# Fitting a minibinder to a DUF306 protein

How do you persuade a small protein to take the place of water on a surface of mixed chemistry? Our site, on a DUF306 domain-containing protein from Prevotellaceae, combines a short strand, loops carrying methionine and leucine, and a helix bearing both greasy and acidic side chains. A binder has to cover nonpolar surface without stranding polar groups.

Here is the target: MKNLSLIIASALAICSCSTPKTIGQATDLNGEWDIVEVNGKVVDTTKTEARPFIGFETSKNNVYGCAGCNNITGTMKLNTSRQTLDLSQVGATMMLCHDMTTEQSVLDALGHVKGYKATGEGRVDLTDNSGKTVLSLQKAK

And here is our starting minibinder, 80 residues long: MIEIEEIKIENGKITKIRLKFESLEQRLDFTLNPNGTLSAEGFVILSDKNGMLFFKYLQKNPKKIYKKIYEKYKDKIEKL

Every structure and outcome we discuss is a computer prediction, with none measured at the bench. A script chooses the mutations, all in the binder, and each mutant is built from and compared with the incumbent, the best design so far.

## 1. V44Y, K56R and Q59F

Together, V44Y, K56R and Q59F are predicted to be severely damaging, leaving no reliable pose. In the incumbent, loop residue Val44 pairs its backbone with the target's Ala92 and touches Met94. On the binder's helix, Lys56 forms a salt bridge to target Asp108, and Gln59 rests against target Met100 and Gln104. The new rings may crowd these places, but we cannot single out a culprit.

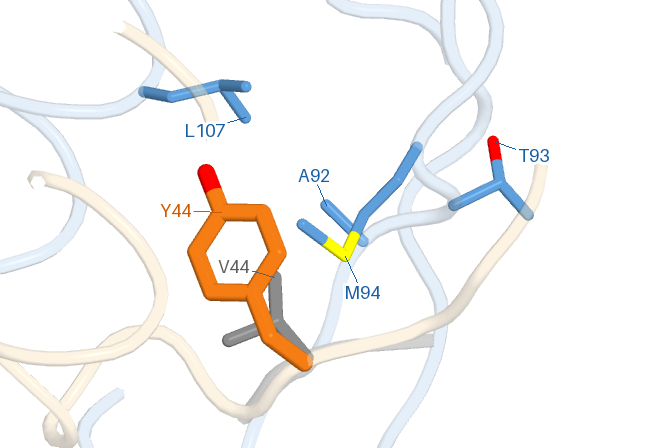
V44Y near target Ala92, Thr93, Met94 and Leu107, with the old side chain gray, the new one orange and the target's residues blue. The close-ups each come from a single predicted structure, whose polar contacts are dashed; only those that persist from model to model count as bonds in the text.

## 2. L46E

L46E comes out behind in the prediction. The binder's Leu46 hydrogen-bonds through its backbone to target Val90, while its side chain nestles among Val90, Leu107, Leu110 and Gly111. With glutamate, the model cannot place the binder confidently. Burying a charge among those hydrocarbons is probably costly.

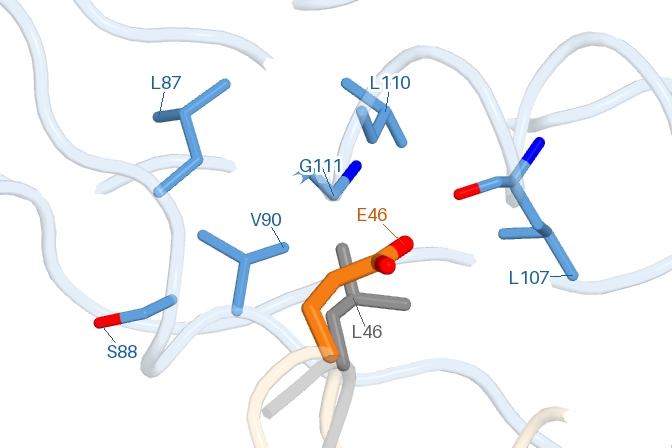
L46E among target Leu87, Val90, Leu107 and Leu110.

## 3. L46N

L46N is also computed to be unfavorable, and its pose is uncertain. Asparagine is neutral and close to leucine in size, so charge cannot be the whole story. The target's pocket around Val90 and Leu110 seems to offer an amide little in exchange for the water it sheds.

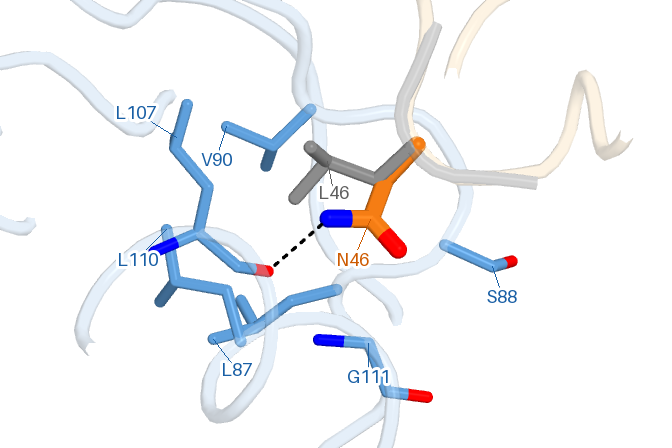
L46N facing target Val90, Leu107, Leu110 and Gly111.

## 4. L46A, F55H and L58F

The combination of L46A, F55H and L58F is predicted to diminish binding, with no dependable pose. Alanine shortens the side chain in the pocket. Histidine puts a polar ring where Phe55 covered target Met94 and Leu107, and phenylalanine adds bulk where Leu58 met target Leu96. Any of these could contribute.

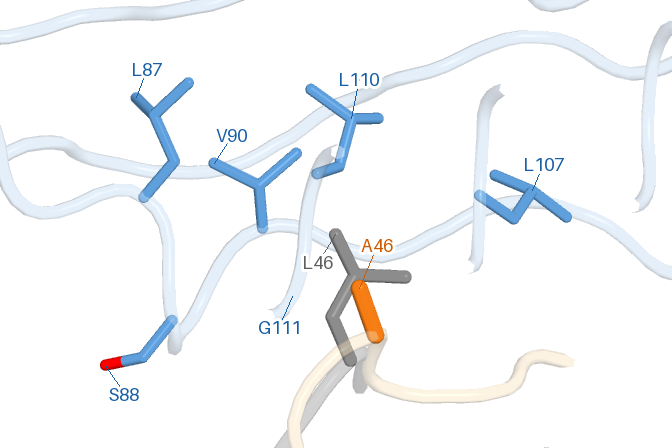
L46A beside target Val90, Leu107 and Leu110.

## 5. A40F

A40F is predicted to be tolerated, finishing about level. In the binder's loop, Ala40 touches target Leu96, and phenylalanine reaches Met94 as well. Meanwhile, Leu46 loses touch with target Gly111. There is apparently room for a ring but no net reward, so we keep alanine.

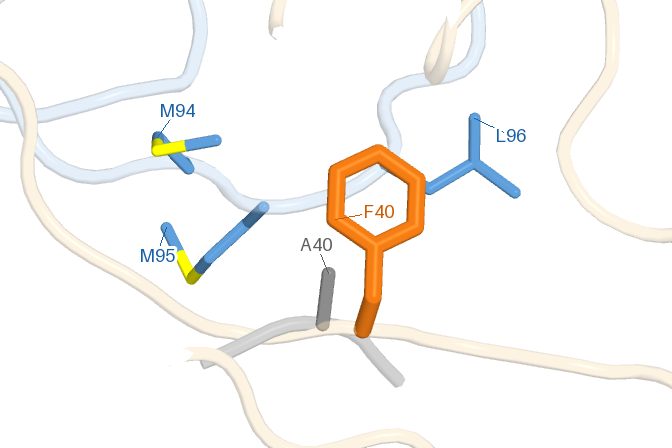
A40F alongside target Met94, Met95 and Leu96.

## 6. F55E, Q59Y and K79E

With F55E, Q59Y and K79E, the mutant falls far behind in the prediction and has no trustworthy pose. Lys79 had no lasting contact with the target. A likelier problem is the carboxylate replacing Phe55 against target Met94 and Leu107, although tyrosine may also fit poorly beside target Met100 and Gln104.

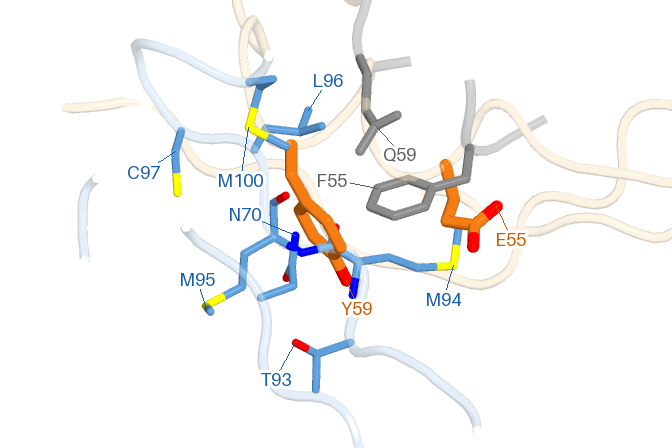
F55E and Q59Y, laid onto the earlier design's pose, near target Asn70, Met94, Leu96 and Met100.

## 7. L46R and F54M

Pairing L46R with F54M is computed to be strongly unfavorable, and the binder's placement becomes uncertain. Arginine brings a long, charged side chain to the nonpolar pocket, while methionine removes a ring that lay against target Met94. The earlier polar replacements make us suspect arginine, though methionine is untested alone.

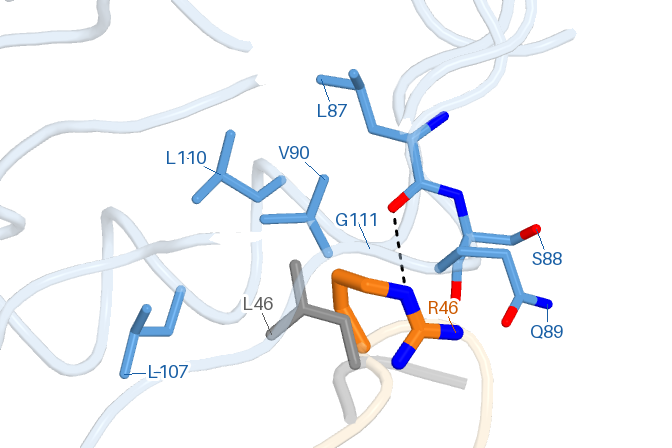
L46R near target Leu87, Val90, Leu107 and Leu110.

## 8. I45F

I45F comes out ahead in the prediction and becomes the incumbent. Both side chains at this loop position lie against target Gln89, and a flat ring may cover that glutamine better. The binder's Lys56 now also touches target Gln104. The gain comes despite losses: Phe43 leaves target Thr93, Leu46 leaves target Gly111, and Ser47 gives up its backbone-to-backbone bond with target Ser88.

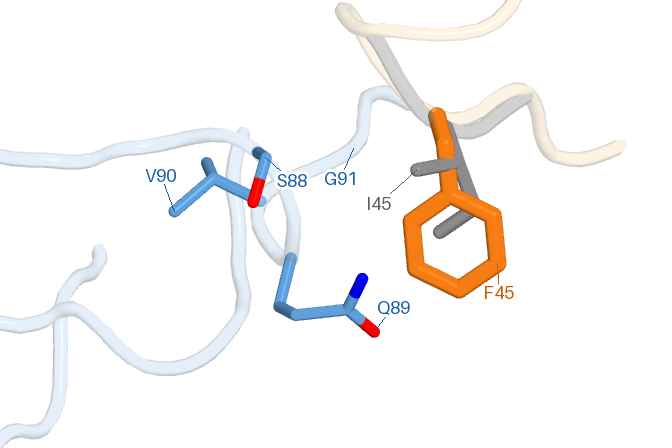
I45F beside target Ser88, Gln89, Val90 and Gly91.

## 9. Y66K

Y66K is predicted to diminish binding, so we set it aside. Neither side chain at this helix position holds a steady contact with the target. Elsewhere, target Leu96 gains the binder's Phe30 as a neighbor and loses Ala40 and Pro62. That suggests an indirect shift, but the contacts do not really explain the result.

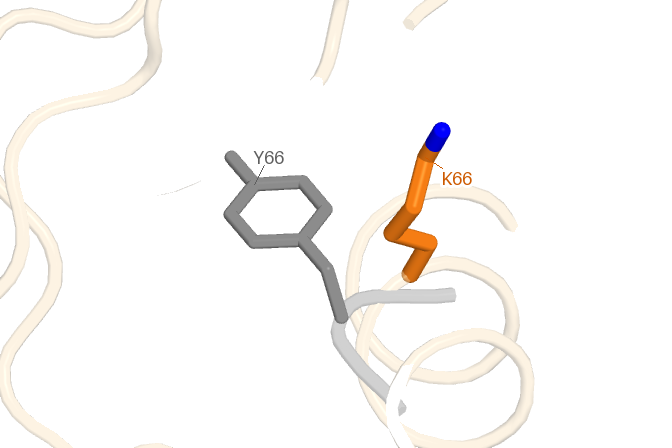
Y66K, with the old binder laid onto the new pose and no target residue close enough to draw.

## 10. F43I and Y66K

F43I together with Y66K is predicted to be advantageous, and both go forward. This differs from the previous mutant only by F43I, so isoleucine earns the credit, at least with Lys66 present. Ile43 keeps phenylalanine's contacts with target Thr73, Gly91 and Ala92 and adds Thr93, while Lys66 just grazes target His98.

The smaller, branched side chain may let the binder settle differently. Its Gly42 loses a backbone bond to target Met94, but Leu38 gains one to target Leu96. Leu38 and Phe30 now cover that leucine in place of Ala40 and Pro62.

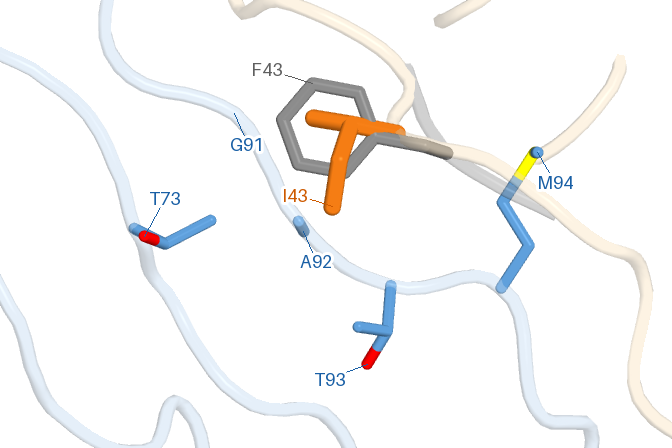
F43I against target Thr73, Gly91, Ala92 and Thr93.

## 11. L46I and F55L

L46I with F55L is predicted to diminish binding sharply, conservative as both look. In this incumbent, Leu46 touches target Leu87, Val90 and Leu110; isoleucine keeps the backbone bond but misses Leu87. Phe55 spans target Met94 and Leu96, whereas leucine reaches only Met94. Shape seems to matter beyond greasiness, though we cannot divide the loss between them.

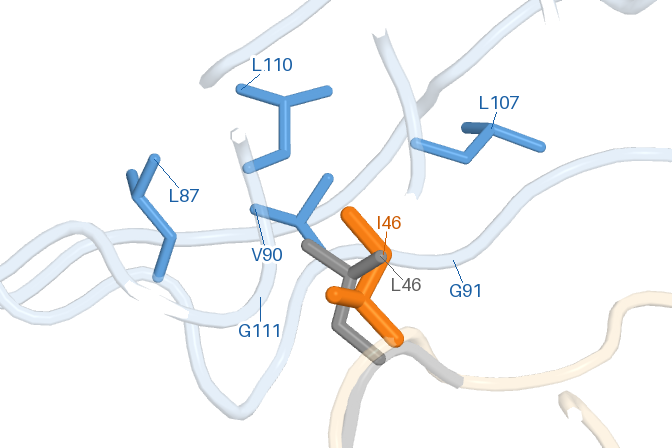
L46I among target Leu87, Val90, Leu107 and Leu110.

## 12. L46A, Q59Y and K60R

The set L46A, Q59Y and K60R comes out far behind in the prediction, without a credible pose. Alanine would leave the pocket underfilled, and tyrosine removes the amide with which Gln59 now hydrogen-bonds to target Glu103. Lys60 only brushed target Gln104, making its replacement a less obvious suspect.

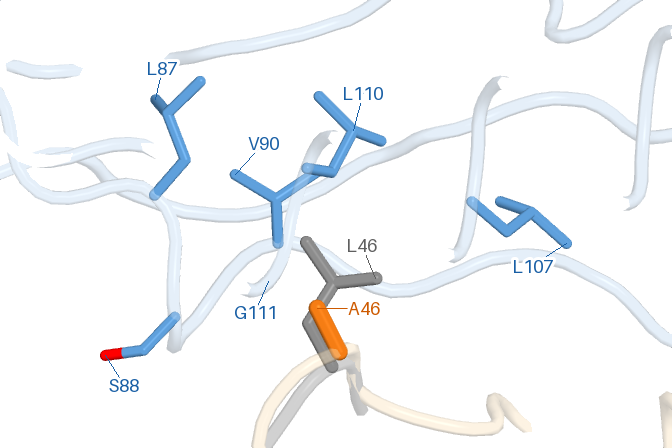
L46A facing target Leu87, Val90 and Leu110.

## 13. S47G, K56L and P62L

S47G, K56L and P62L are jointly predicted to boost binding, giving us a new incumbent. Gly47 trades serine's side-chain hydrogen bond to target Ser88 for a backbone pairing. Leu56 surrenders the salt bridge but lies across target Gln104, Leu107 and Asp108. Where Pro62 only skimmed the target's loop, Leu62 rests on its Leu96, which binder Leu58 now leaves. The binder's Phe45 also reaches target Gly91, and Phe55 reaches target Asn70.

Better nonpolar coverage may outweigh the lost ion pair, but no mutation here is tested alone.

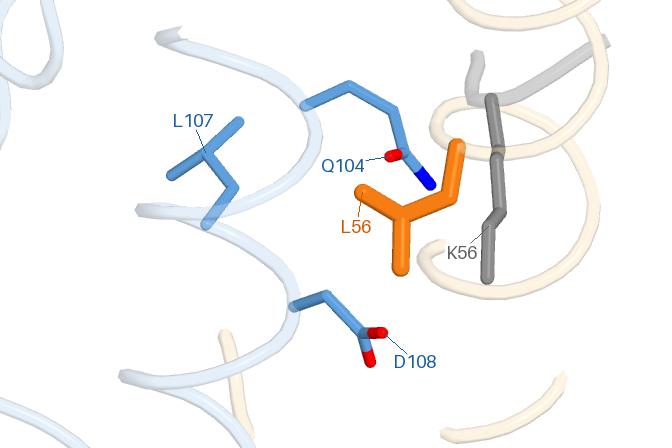
K56L against target Gln104, Leu107 and Asp108.

## 14. K66H

K66H is computed to be highly unfavorable. Lysine's faint contact with target His98 disappears, the binder's Thr37 loses that same residue, and Phe55 loses target Leu96. These changes hardly account for so large a drop. Since lysine itself fared worse than tyrosine earlier, this position's effect probably depends on its surroundings.

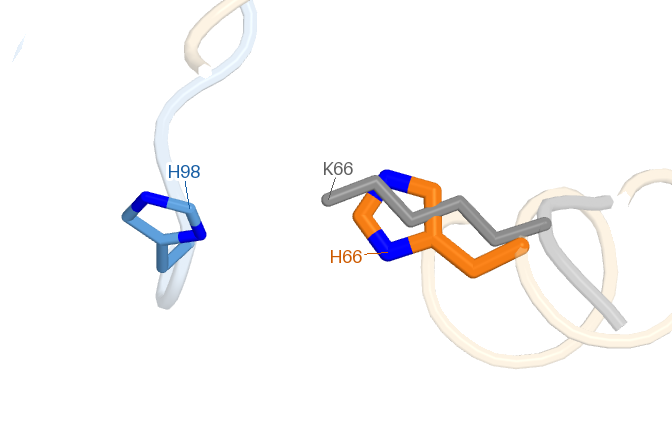
K66H near target His98.

## 15. F45V and L56K

Combining F45V and L56K is predicted to be very damaging. Valine keeps target Gln89 but loses Gly91. The restored lysine only grazes target Gln104 and Asp108, without its former salt bridge, and misses Leu107. The binder's Met52 also leaves target Leu107, and Gln59 loses its hydrogen bond to target Glu103. Reduced coverage at either mutated position could be responsible.

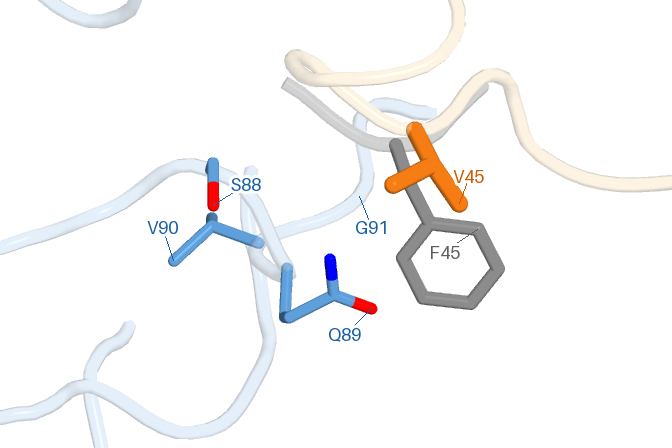
F45V beside target Gln89, Val90 and Gly91.

## 16. N35D and K64E

N35D and K64E are predicted to be tolerated, with no real change, and the incumbent stays. The binder's residue 35 hydrogen-bonds to target His98 through its backbone, which aspartate does as well as asparagine. Position 64 has no steady target contact with either charge.

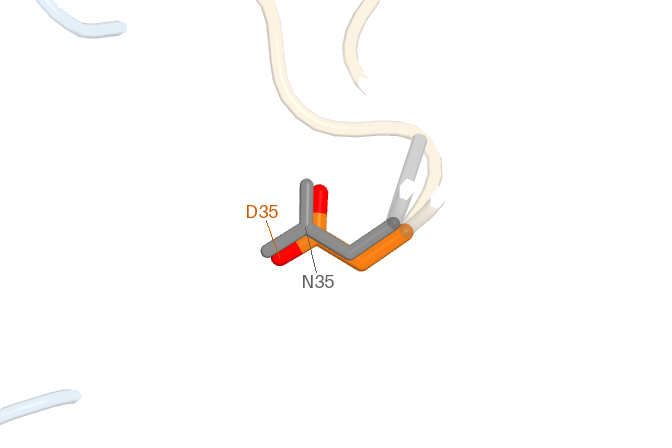
N35D, with no target residue near enough to be drawn.

## 17. L46A and L56V

Shrinking two leucines with L46A and L56V puts the mutant far behind in the prediction. Ala46 keeps its backbone bond to target Val90, but packs only against Leu110. Val56 retains target Gln104 and loses Leu107 and Asp108. Farther away, binder Asn35 and Thr37 release target His98, and Ala40 stops packing against target Met94. The shorter side chains may loosen the whole interface.

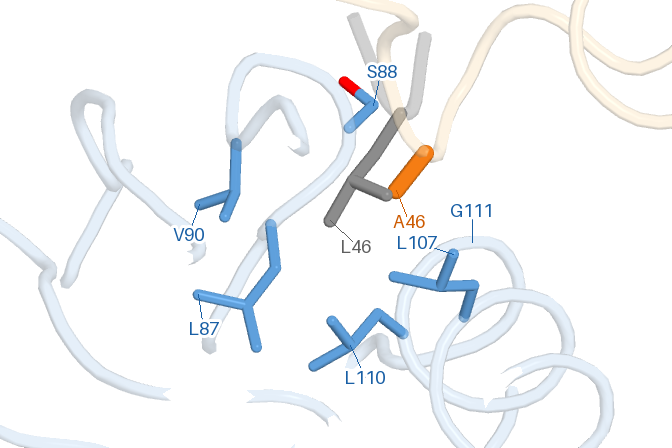
L46A opposite target Leu87, Val90, Leu107 and Leu110.

## 18. L38H and A40R

L38H with A40R is computed to be deeply unfavorable, and no convincing pose remains. In the incumbent, Leu38 and Ala40 pair their backbones with target Leu96 and Met94, respectively, and pack against those same residues. Polar replacements probably suit that greasy surface poorly, though we cannot separate their effects.

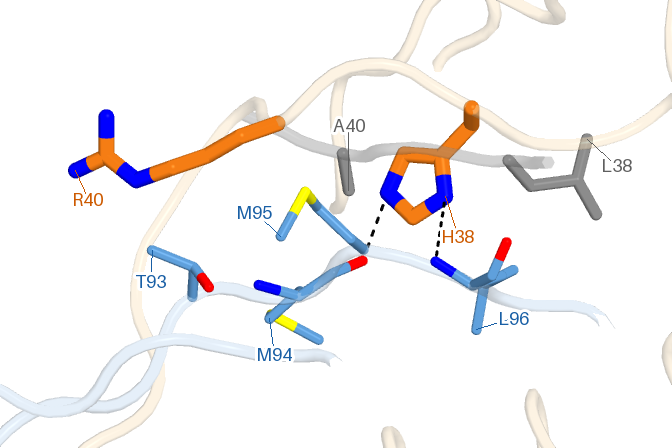
L38H and A40R along target Thr93, Met94, Met95 and Leu96.

## What this target asks of a binder

The best design is mutant 13, carrying F43I, I45F, S47G, K56L, P62L and Y66K. It comes out far ahead of the start in the prediction, with a confidently modelled interface.

Here is its sequence: MIEIEEIKIENGKITKIRLKFESLEQRLDFTLNPNGTLSAEGIVFLGDKNGMLFFLYLQKNLKKIKKKIYEKYKDKIEKL

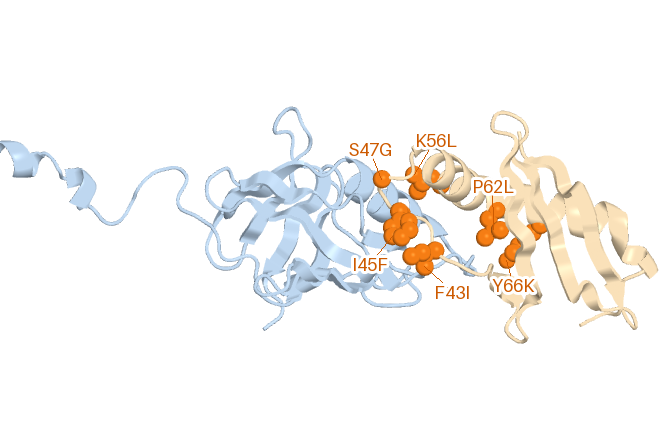
The final complex, with the target pale blue, the binder pale orange and side chains that differ from the start as orange spheres.

The predictions favor a binder that pairs its backbone along the target's strand and adjoining loops: binder positions 38, 40, 44, 46 and 47 meet target Leu96, Met94, Ala92, Val90 and Ser88, in that order. Along this stretch they favor leucine at 46, filling the pocket of target Leu87, Val90 and Leu110, an aromatic ring at 45 over target Gln89, and isoleucine at 43.

They also favor nonpolar cover for target Met94, Leu96 and Leu107, supplied chiefly by the binder's Leu38, Phe55, Leu56 and Leu62, with Gln59 offering an amide to target Glu103. The evidence for these choices, and for Gly47, comes from combined mutations and is less certain.

Avoid polar or charged side chains in the pocket at binder position 46, and be wary of shrinking 45, 46, 55 or 56, or of putting polar groups at 38, 40 or 55. Positions 35 and 64 appear forgiving, but histidine at 66 warns us that even a residue at the fringe can change predicted binding greatly.